Scientist: The target is a putative ModE family transcriptional regulator from Chromatiales: MPKKSRLDRLPGDAYSEQIHARFWLIGTDQKGYLGVGKVRLMELIDELGSISQAAKTLGMSYKRAWSLIEEVNKIGSQPYVTKEVGGAGGGHATLTEAGRKAIGHYRELETEFRQFIAQRTATINL

The starting nanobody, numbered sequentially, is: QVQLQESGGGLVQPGGSLRLSCAASGTDSRLRWAGWYRQAPGKERELVASIYGKSYIKYAESVEGRFTISRDNVKNTLYLQMNSLKPEDTAMYYCRDYRGESWGQGTQVTVSS

Folding the sequences together gives this model.
């Protein structure tokens, strides 16, 4: 089954008529990075309150989702995802304010970047 | 695919108020990571306000204190309450769902005497 998205298409792919680009935000020194995959996981954690449910939605294992969360929690000076021990309902996961700001910033930059790419594609005369 | 429909624009005098609405439809829309942009003739589209996930809100400096962004999760609708409108607020206003790839058609706001 095809699963291509705009982010999966690269310059030079068959039938490519657009500039495609990917970007990620890199933490200071040798810390982790924030790319679209980790952003999507964090968005689902914010929506669902559950690492397990977010992982299921993305078709990844819980172990892999947890590994990615450990990586994103190293990017900045504060963690982006915290796990809360719940009372009668069990534990939940949520984004910190730092995490929400990082995702929001990533998505705003992505929006501006896509506008720039679209504008430049229109002037290239492919 | 997320389909966005903005409404609520119009002609208003300086100092007036308008409330814009953005209805989202589609299988994956919830406007959790969303915002309002505006574009005046001959200018680039610029950010006005964003809502980040559950509760974080950000405003452009030029509108802070005058505009309020909000979201109704039941109706899947994003709002922009615009008070104390100025002529420089005249623009086409667009709703953006940050996880989507397209823009809506926009709603025109004109502030003039």
């Amino acid at each position: 089954m095809p699963k291509k998205s705009r982010l999966d298409r690269l310059p030079g792919d068959a039938y490519s008529e657009q500039i495609h680009a990917r970007f990620w935000l890199i933490g200071t020194d040798q810390k982790g990075y924030l790319g679209v995959g980790k952003v999507r996981l964090m968005e689902l954690i914010d929506e669902l309150g559950s690492i397990s449910q977010a992982a299921k939605t993305l078709g990844m294992s819980y172990k892999r989702a947890w590994s990615l969360i450990e990586e994103v929690n190293k990017i900045g000076s504060q963690p982006y995802v915290t796990k809360e021990v719940g009372g009668a309902g069990g534990g939940h996961a949520t984004l910190t304010e730092a995490g929400r700001k990082a995702i929001g910033h990533y998505r705003e930059l992505e929006t501006e970047f896509r506008q720039f790419i679209a504008q430049r594609t229109a002037t290239i005369n492919l | 695919q997320v389909q966005l429909q903005e409404s609520g624009g119009g002609l208003v005098q300086p100092g007036g108020s308008l409330r814009l609405s953005c209805a989202a439809s589609g299988t994956d829309s919830r406007l959790r990571w969303a915002g309002w942009y505006r574009q005046a003739p001959g200018k680039e589209r610029e950010l006005v306000a964003s809502i980040y996930g559950k509760s974080y809100i950000k405003y452009a400096e030029s509108v802070e204190g005058r505009f309020t962004i909000s979201r109704d999760n039941v109706k899947n609708t994003l709002y922009l309450q615009m008070n104390s409108l100025k002529p420089e607020d005249t623009a086409m206003y667009y709703c953006r769902d940050y996880r989507g790839e397209s823009w809506g058609q926009g709603t025109q706001v004109t502030v003039s005497s």

Colleague: All structures and binding effects here are computed, not measured.

Scientist: What does Arg30Asn/Lys58Val/Glu101Gln do to the nanobody?

Colleague: Predicted binding is much weaker, with no reliable placement on the target. Arg30 in CDR1 has no stable partner and Glu101 in CDR3 only grazes the target's Arg114, but Lys58 in CDR2 forms a salt bridge with the target's Glu108. Valine cannot, which may be the cost.

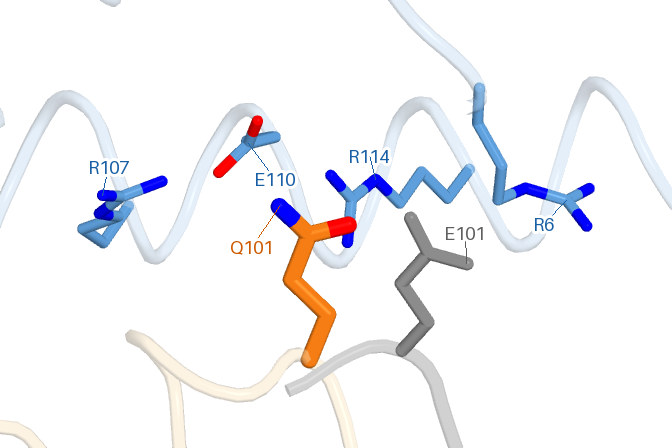
Glu101Gln, overlaid on the earlier pose near Arg107, Glu110 and Arg114, with the old side chain gray, the new orange and target residues blue. These views use one predicted model apiece and draw its polar contacts as dashes; the text follows the consensus of the predictions, so the two can differ.

Scientist: And Gly53Tyr/Arg96His?

Colleague: It underperforms badly in silico, and its position is uncertain. In the starting design, CDR2's Gly53 brushes the target's Asp46, and CDR3's Arg96 hydrogen-bonds to the target's Thr111. Tyrosine might crowd the glycine's spot, but either change could be responsible.

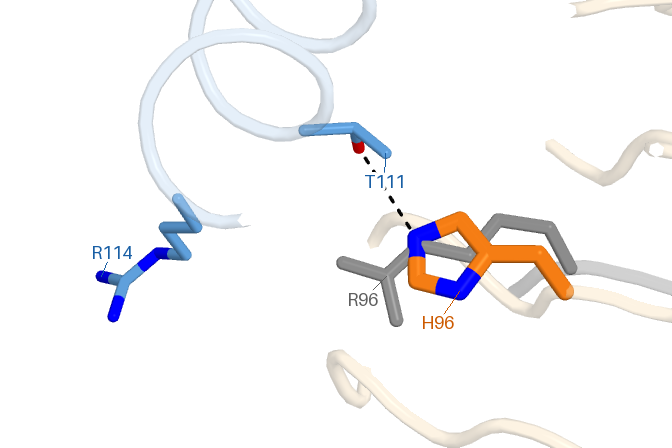
Arg96His near the target's Thr111 and Arg114.

Scientist: What about Asp28Asn/Arg32Trp in CDR1?

Colleague: Predicted binding is far weaker, and no trustworthy complex emerges. Asp28 makes no lasting contact, while Arg32 has a salt bridge and hydrogen bond with the target's Asp46 and rests against Glu47. Tryptophan gives up that charge pairing.

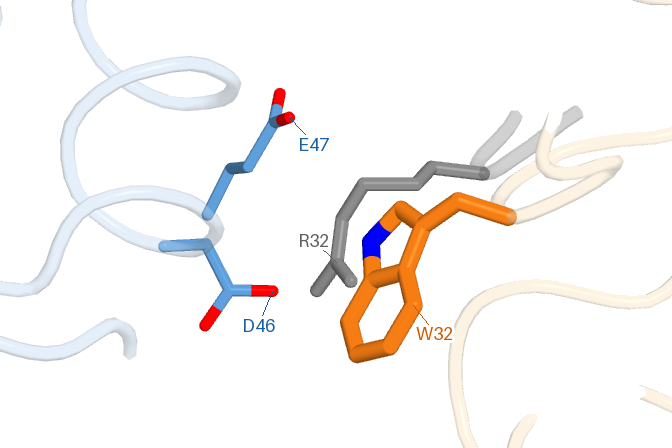
Arg32Trp beside the target's Asp46 and Glu47.

Scientist: How does Tyr98Ile/Arg99Gln fare in CDR3?

Colleague: It underperforms heavily in silico, without a dependable pose. Tyr98 lies against the target's Arg107 and Glu108, and Arg99 against its Arg40 and Glu43. Shorter side chains may cover these poorly. The starting design remains the working design.

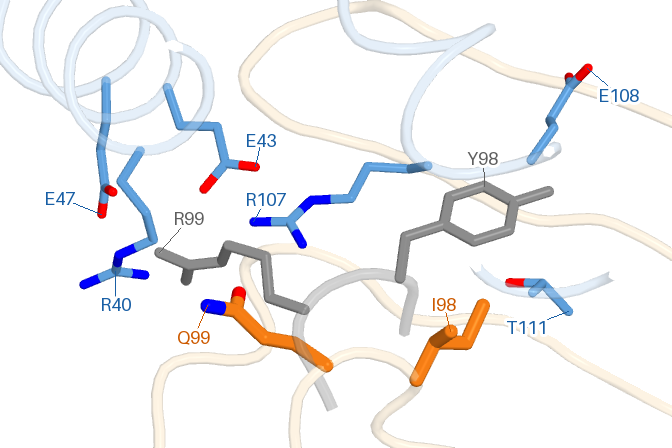
Tyr98Ile/Arg99Gln near the target's Arg40, Glu43, Arg107 and Glu108.

Scientist: And Arg96His/Glu101Tyr, also in CDR3?

Colleague: This outperforms the start in silico and becomes the working design. His96 keeps the hydrogen bond to the target's Thr111 and packs there, without arginine's positive charge near Arg114. Tyr101 lies on Thr111 and Arg114, where glutamate hardly reached. The nanobody's Arg30 gains a salt bridge to Glu47, while its Ser50 loses a hydrogen bond to Glu108. Less repulsion and more packing plausibly help, and His96 is evidently tolerable in this company.

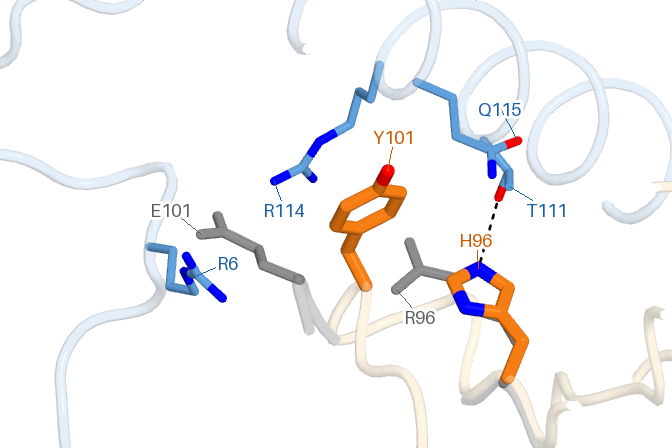
Arg96His/Glu101Tyr by the target's Thr111 and Arg114.

Scientist: What happens with Arg32Tyr/Gly53Asn/Tyr56Thr?

Colleague: Predicted binding becomes much weaker. Asn53 adds a hydrogen bond to the target's Asp46, but Tyr32 trades its salt bridge there for packing, and the nanobody's Lys54 loses its backbone bond to that residue. In CDR2, Tyr56 spans the target's Glu97, Arg100 and Lys101, whereas threonine reaches only Arg100. The losses seem to outweigh the gain.

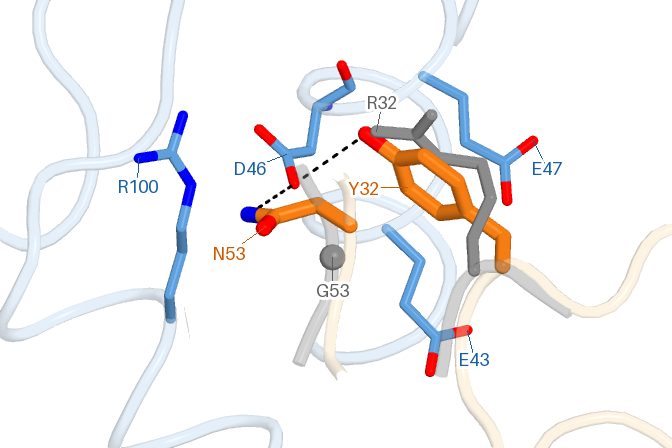
Arg32Tyr/Gly53Asn near the target's Asp46, Glu47 and Arg100.

Scientist: And Arg30Lys/Tyr98Phe/Gly100Ser?

Colleague: Predicted binding is stronger, so all three carry forward. Lys30 preserves the salt bridge to the target's Glu47, Phe98 covers Arg107, Glu108 and Thr111 as tyrosine did, and CDR3's position 100 still has no regular partner. The contacts don't explain the improvement.

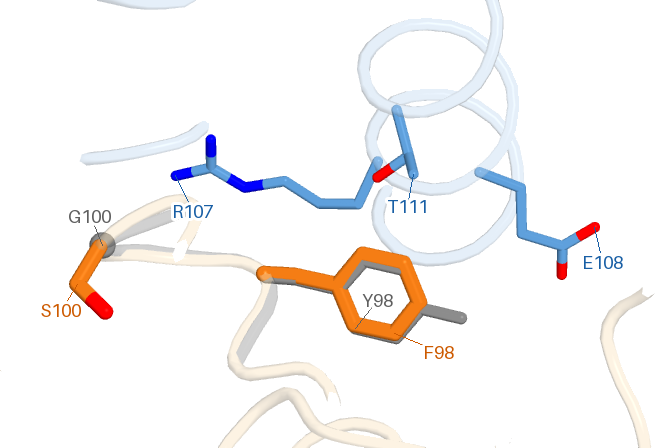
Tyr98Phe/Gly100Ser near the target's Arg107, Glu108 and Thr111.

Scientist: What of Arg32Trp/Trp33Phe in CDR1?

Colleague: The pair outperforms in silico and joins the working design. Trp32 replaces the salt bridge to the target's Asp46 with a hydrogen bond, still resting on Glu47. Phe33 keeps Glu43, Asp46 and Ile103 but releases Leu95 and Arg100. The nanobody's Phe98 gains a backbone bond to Arg107, though it and His96 lose some packing. Since Arg32Trp also appeared in a much weaker variant, context seems to matter; perhaps the smaller neighboring ring accommodates it.

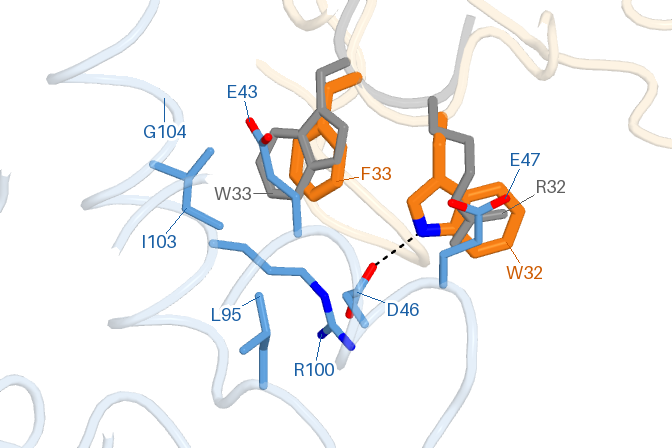
Arg32Trp/Trp33Phe by the target's Glu43, Asp46, Glu47 and Ile103.

Scientist: How about Lys30Arg/Trp32Tyr/Arg99Ile?

Colleague: Predicted binding is weaker. Arg30 retains the bridge to the target's Glu47, and Tyr32 hydrogen-bonds to Asp46, though Phe33 slips off it. Arg99 now has its own salt bridge to Glu47 and packs on Glu43; isoleucine abandons both for Arg40. Removing a positive charge from this acidic patch is a plausible cause.

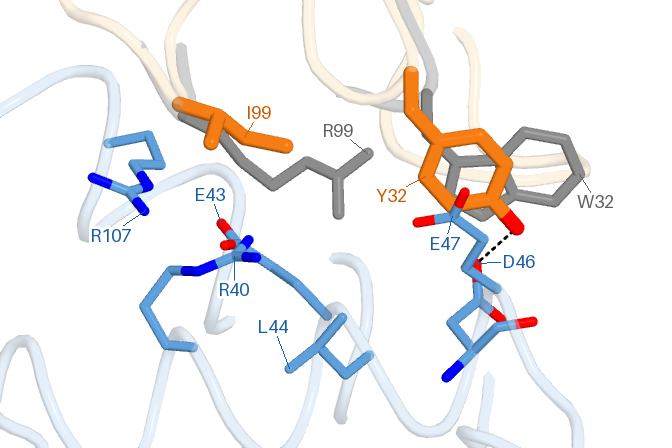
Trp32Tyr/Arg99Ile near the target's Arg40, Glu43, Asp46 and Glu47.

Scientist: And Ser50Lys/Lys54Asp in CDR2?

Colleague: In silico, it underperforms by a wide margin. Lys50 bridges to the target's Glu108, which serine only grazed, but the nanobody's Lys58 loses its own bridge there and Tyr52 its packing. Asp54 loses the backbone bond to the target's Asp46, possibly through repulsion between the acids.

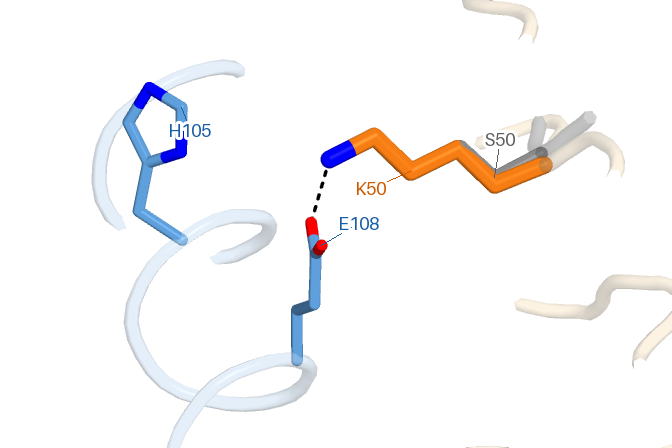
Ser50Lys beside the target's His105 and Glu108.

Scientist: What does Phe98Tyr/Tyr101Glu do?

Colleague: These reversions leave predicted binding far weaker. Tyr98 stays against the target's Arg107 but lacks the backbone bond. Tyr101 by now hydrogen-bonds to Arg107 and Glu110 and lies on Glu110 and Arg114. Glutamate gains a bridge to Arg114, but forfeits those hydrogen bonds and sits near the like-charged Glu110. A neutral, polar ring appears better suited to such mixed charges.

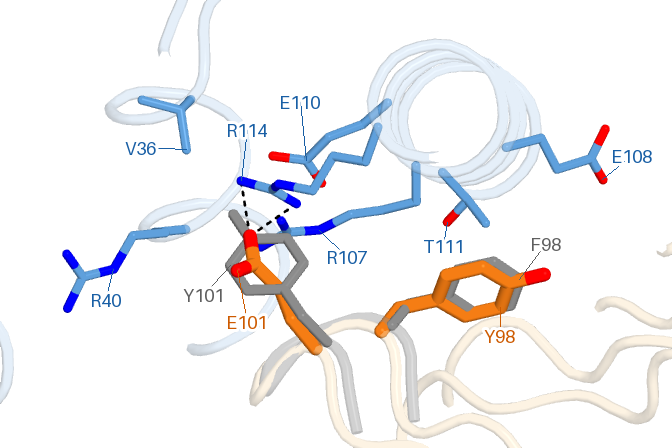
Phe98Tyr/Tyr101Glu among the target's Arg107, Glu110 and Arg114.

Scientist: And Lys54His/Tyr56Glu?

Colleague: The variant strongly underperforms in silico. His54 drops the backbone bond to the target's Asp46. Glu56 still touches Arg100 and Lys101, but puts a negative charge beside Glu97, probably unfavorably. The nanobody also loses Lys30's salt bridge and Ser55's hydrogen bond to the target's Arg100.

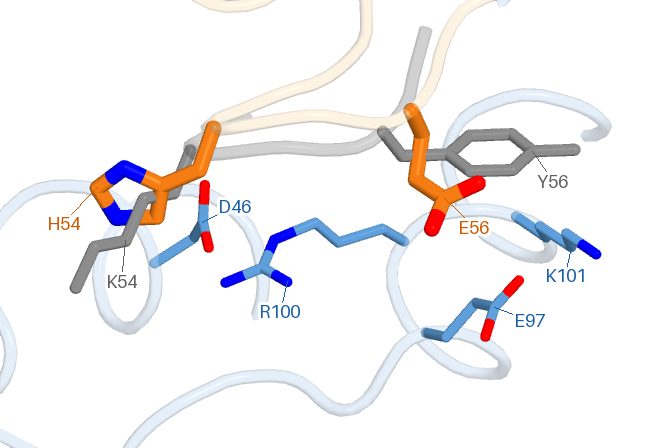
Lys54His/Tyr56Glu near the target's Asp46, Glu97, Arg100 and Lys101.

Scientist: What about Trp32Lys/Tyr52Arg/Phe98Tyr?

Colleague: Predicted binding is much weaker, with no credible arrangement to inspect. In the working design, Trp32 engages the target's Asp46 and Glu47, Phe98 holds Arg107, and CDR2's Tyr52 lies over Gly104 and hydrogen-bonds to Glu108. Flexible positive side chains may be poor substitutes for the rings, despite the nearby acids.

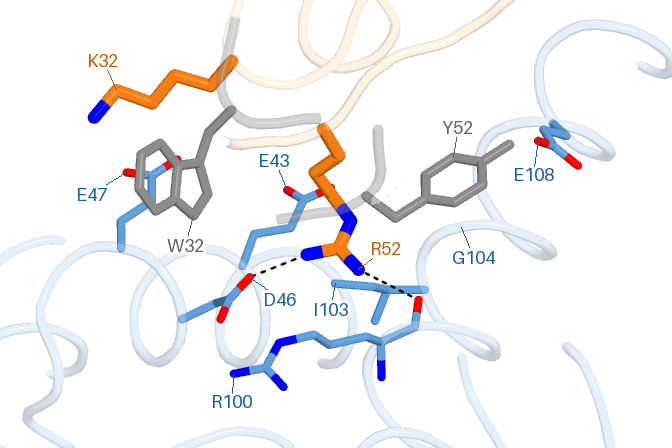
Trp32Lys/Tyr52Arg near the target's Asp46, Glu47, Gly104 and Glu108.

Scientist: And Tyr52Gln/Tyr56Asp?

Colleague: That underperforms severely in silico. Gln52 keeps the target's Gly104 but loses Glu108, and Asp56 merely skims Lys101. CDR3 gains some packing, but the tyrosines' broad coverage of the helix seems hard to replace.

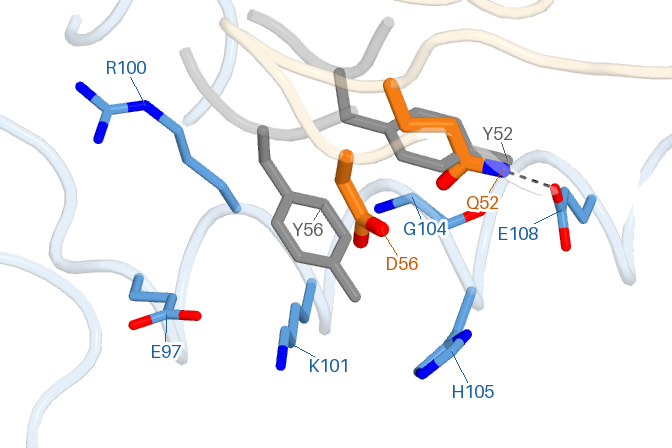
Tyr52Gln/Tyr56Asp along the target's Glu97, Arg100, Lys101, Gly104 and Glu108.

Scientist: How does Phe33Val/Lys54Thr compare?

Colleague: Far weaker binding is predicted. Val33 keeps only the target's Glu43, losing Asp46 and Ile103, which suggests it is too short. Thr54 lacks the backbone bond to Asp46, and Lys30's salt bridge disappears.

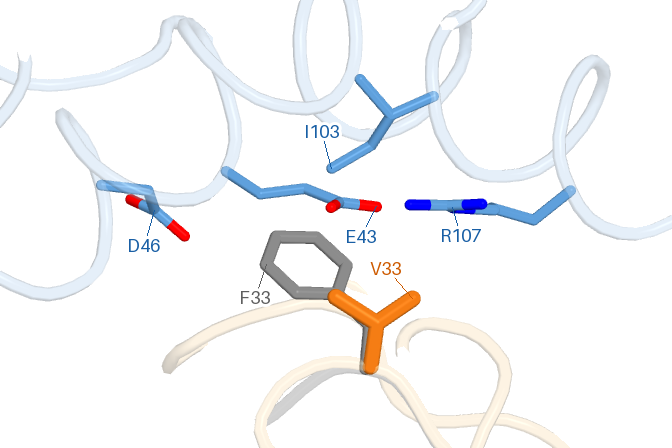
Phe33Val near the target's Glu43, Asp46 and Ile103.

Scientist: And Tyr52Trp/Lys58Ile/Tyr101Ile?

Colleague: It underperforms greatly in silico. Trp52 packs on the target's Ile103, Gly104 and Arg107, but neither it nor Ile58 holds Glu108. Ile101 touches Arg114 without tyrosine's hydrogen bonds, and Lys30, Lys54 and Ser55 lose their polar links too. Hydrophobic packing apparently cannot compensate.

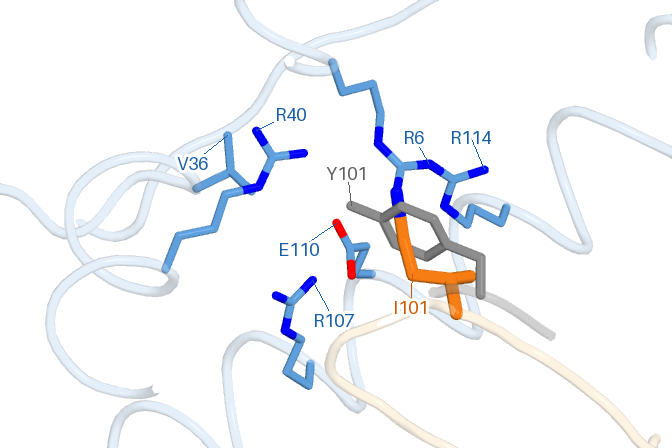
Tyr101Ile by the target's Arg107, Glu110 and Arg114.

Scientist: Which design comes out best?

Colleague: The working design, carrying Arg30Lys/Arg32Trp/Trp33Phe/Arg96His/Tyr98Phe/Gly100Ser/Glu101Tyr. Its modelled interface is confident, and predicted binding is much stronger than at the start. Its sequence is: QVQLQESGGGLVQPGGSLRLSCAASGTDSKLWFAGWYRQAPGKERELVASIYGKSYIKYAESVEGRFTISRDNVKNTLYLQMNSLKPEDTAMYYCHDFRSYSWGQGTQVTVSS

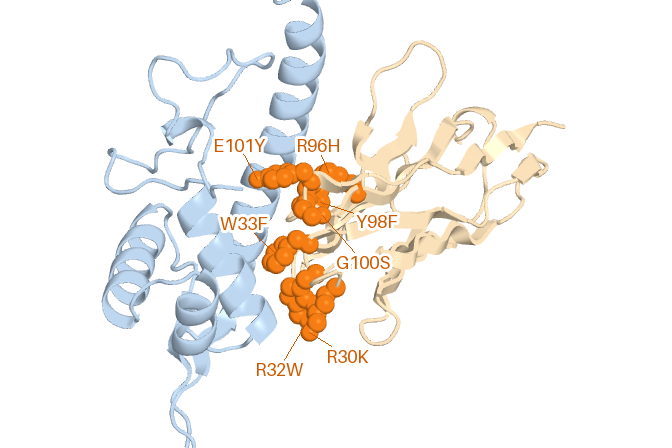
The final complex, with the target pale blue, the nanobody pale orange and changed side chains as orange spheres.

Scientist: So what does this target want?

Colleague: The predictions favor aromatic rings across its charged helices, though grouped changes leave individual credit uncertain. The nanobody's Trp32 and Phe33 cover the target's Asp46 region, Tyr52 lies over Gly104 and Glu108, Tyr56 spans Glu97 to Lys101, Phe98 meets Arg107, and Tyr101 links Arg107, Glu110 and Arg114. They also favor positive residues at nanobody positions 30 and 99 for the target's Glu47, Lys58 for Glu108, Lys54 with its backbone bond to Asp46, and histidine at 96 for Thr111. They argue against shrinking those rings to nonaromatic side chains, placing acids at 54, 56 or 101, and trading salt bridges for aliphatic side chains.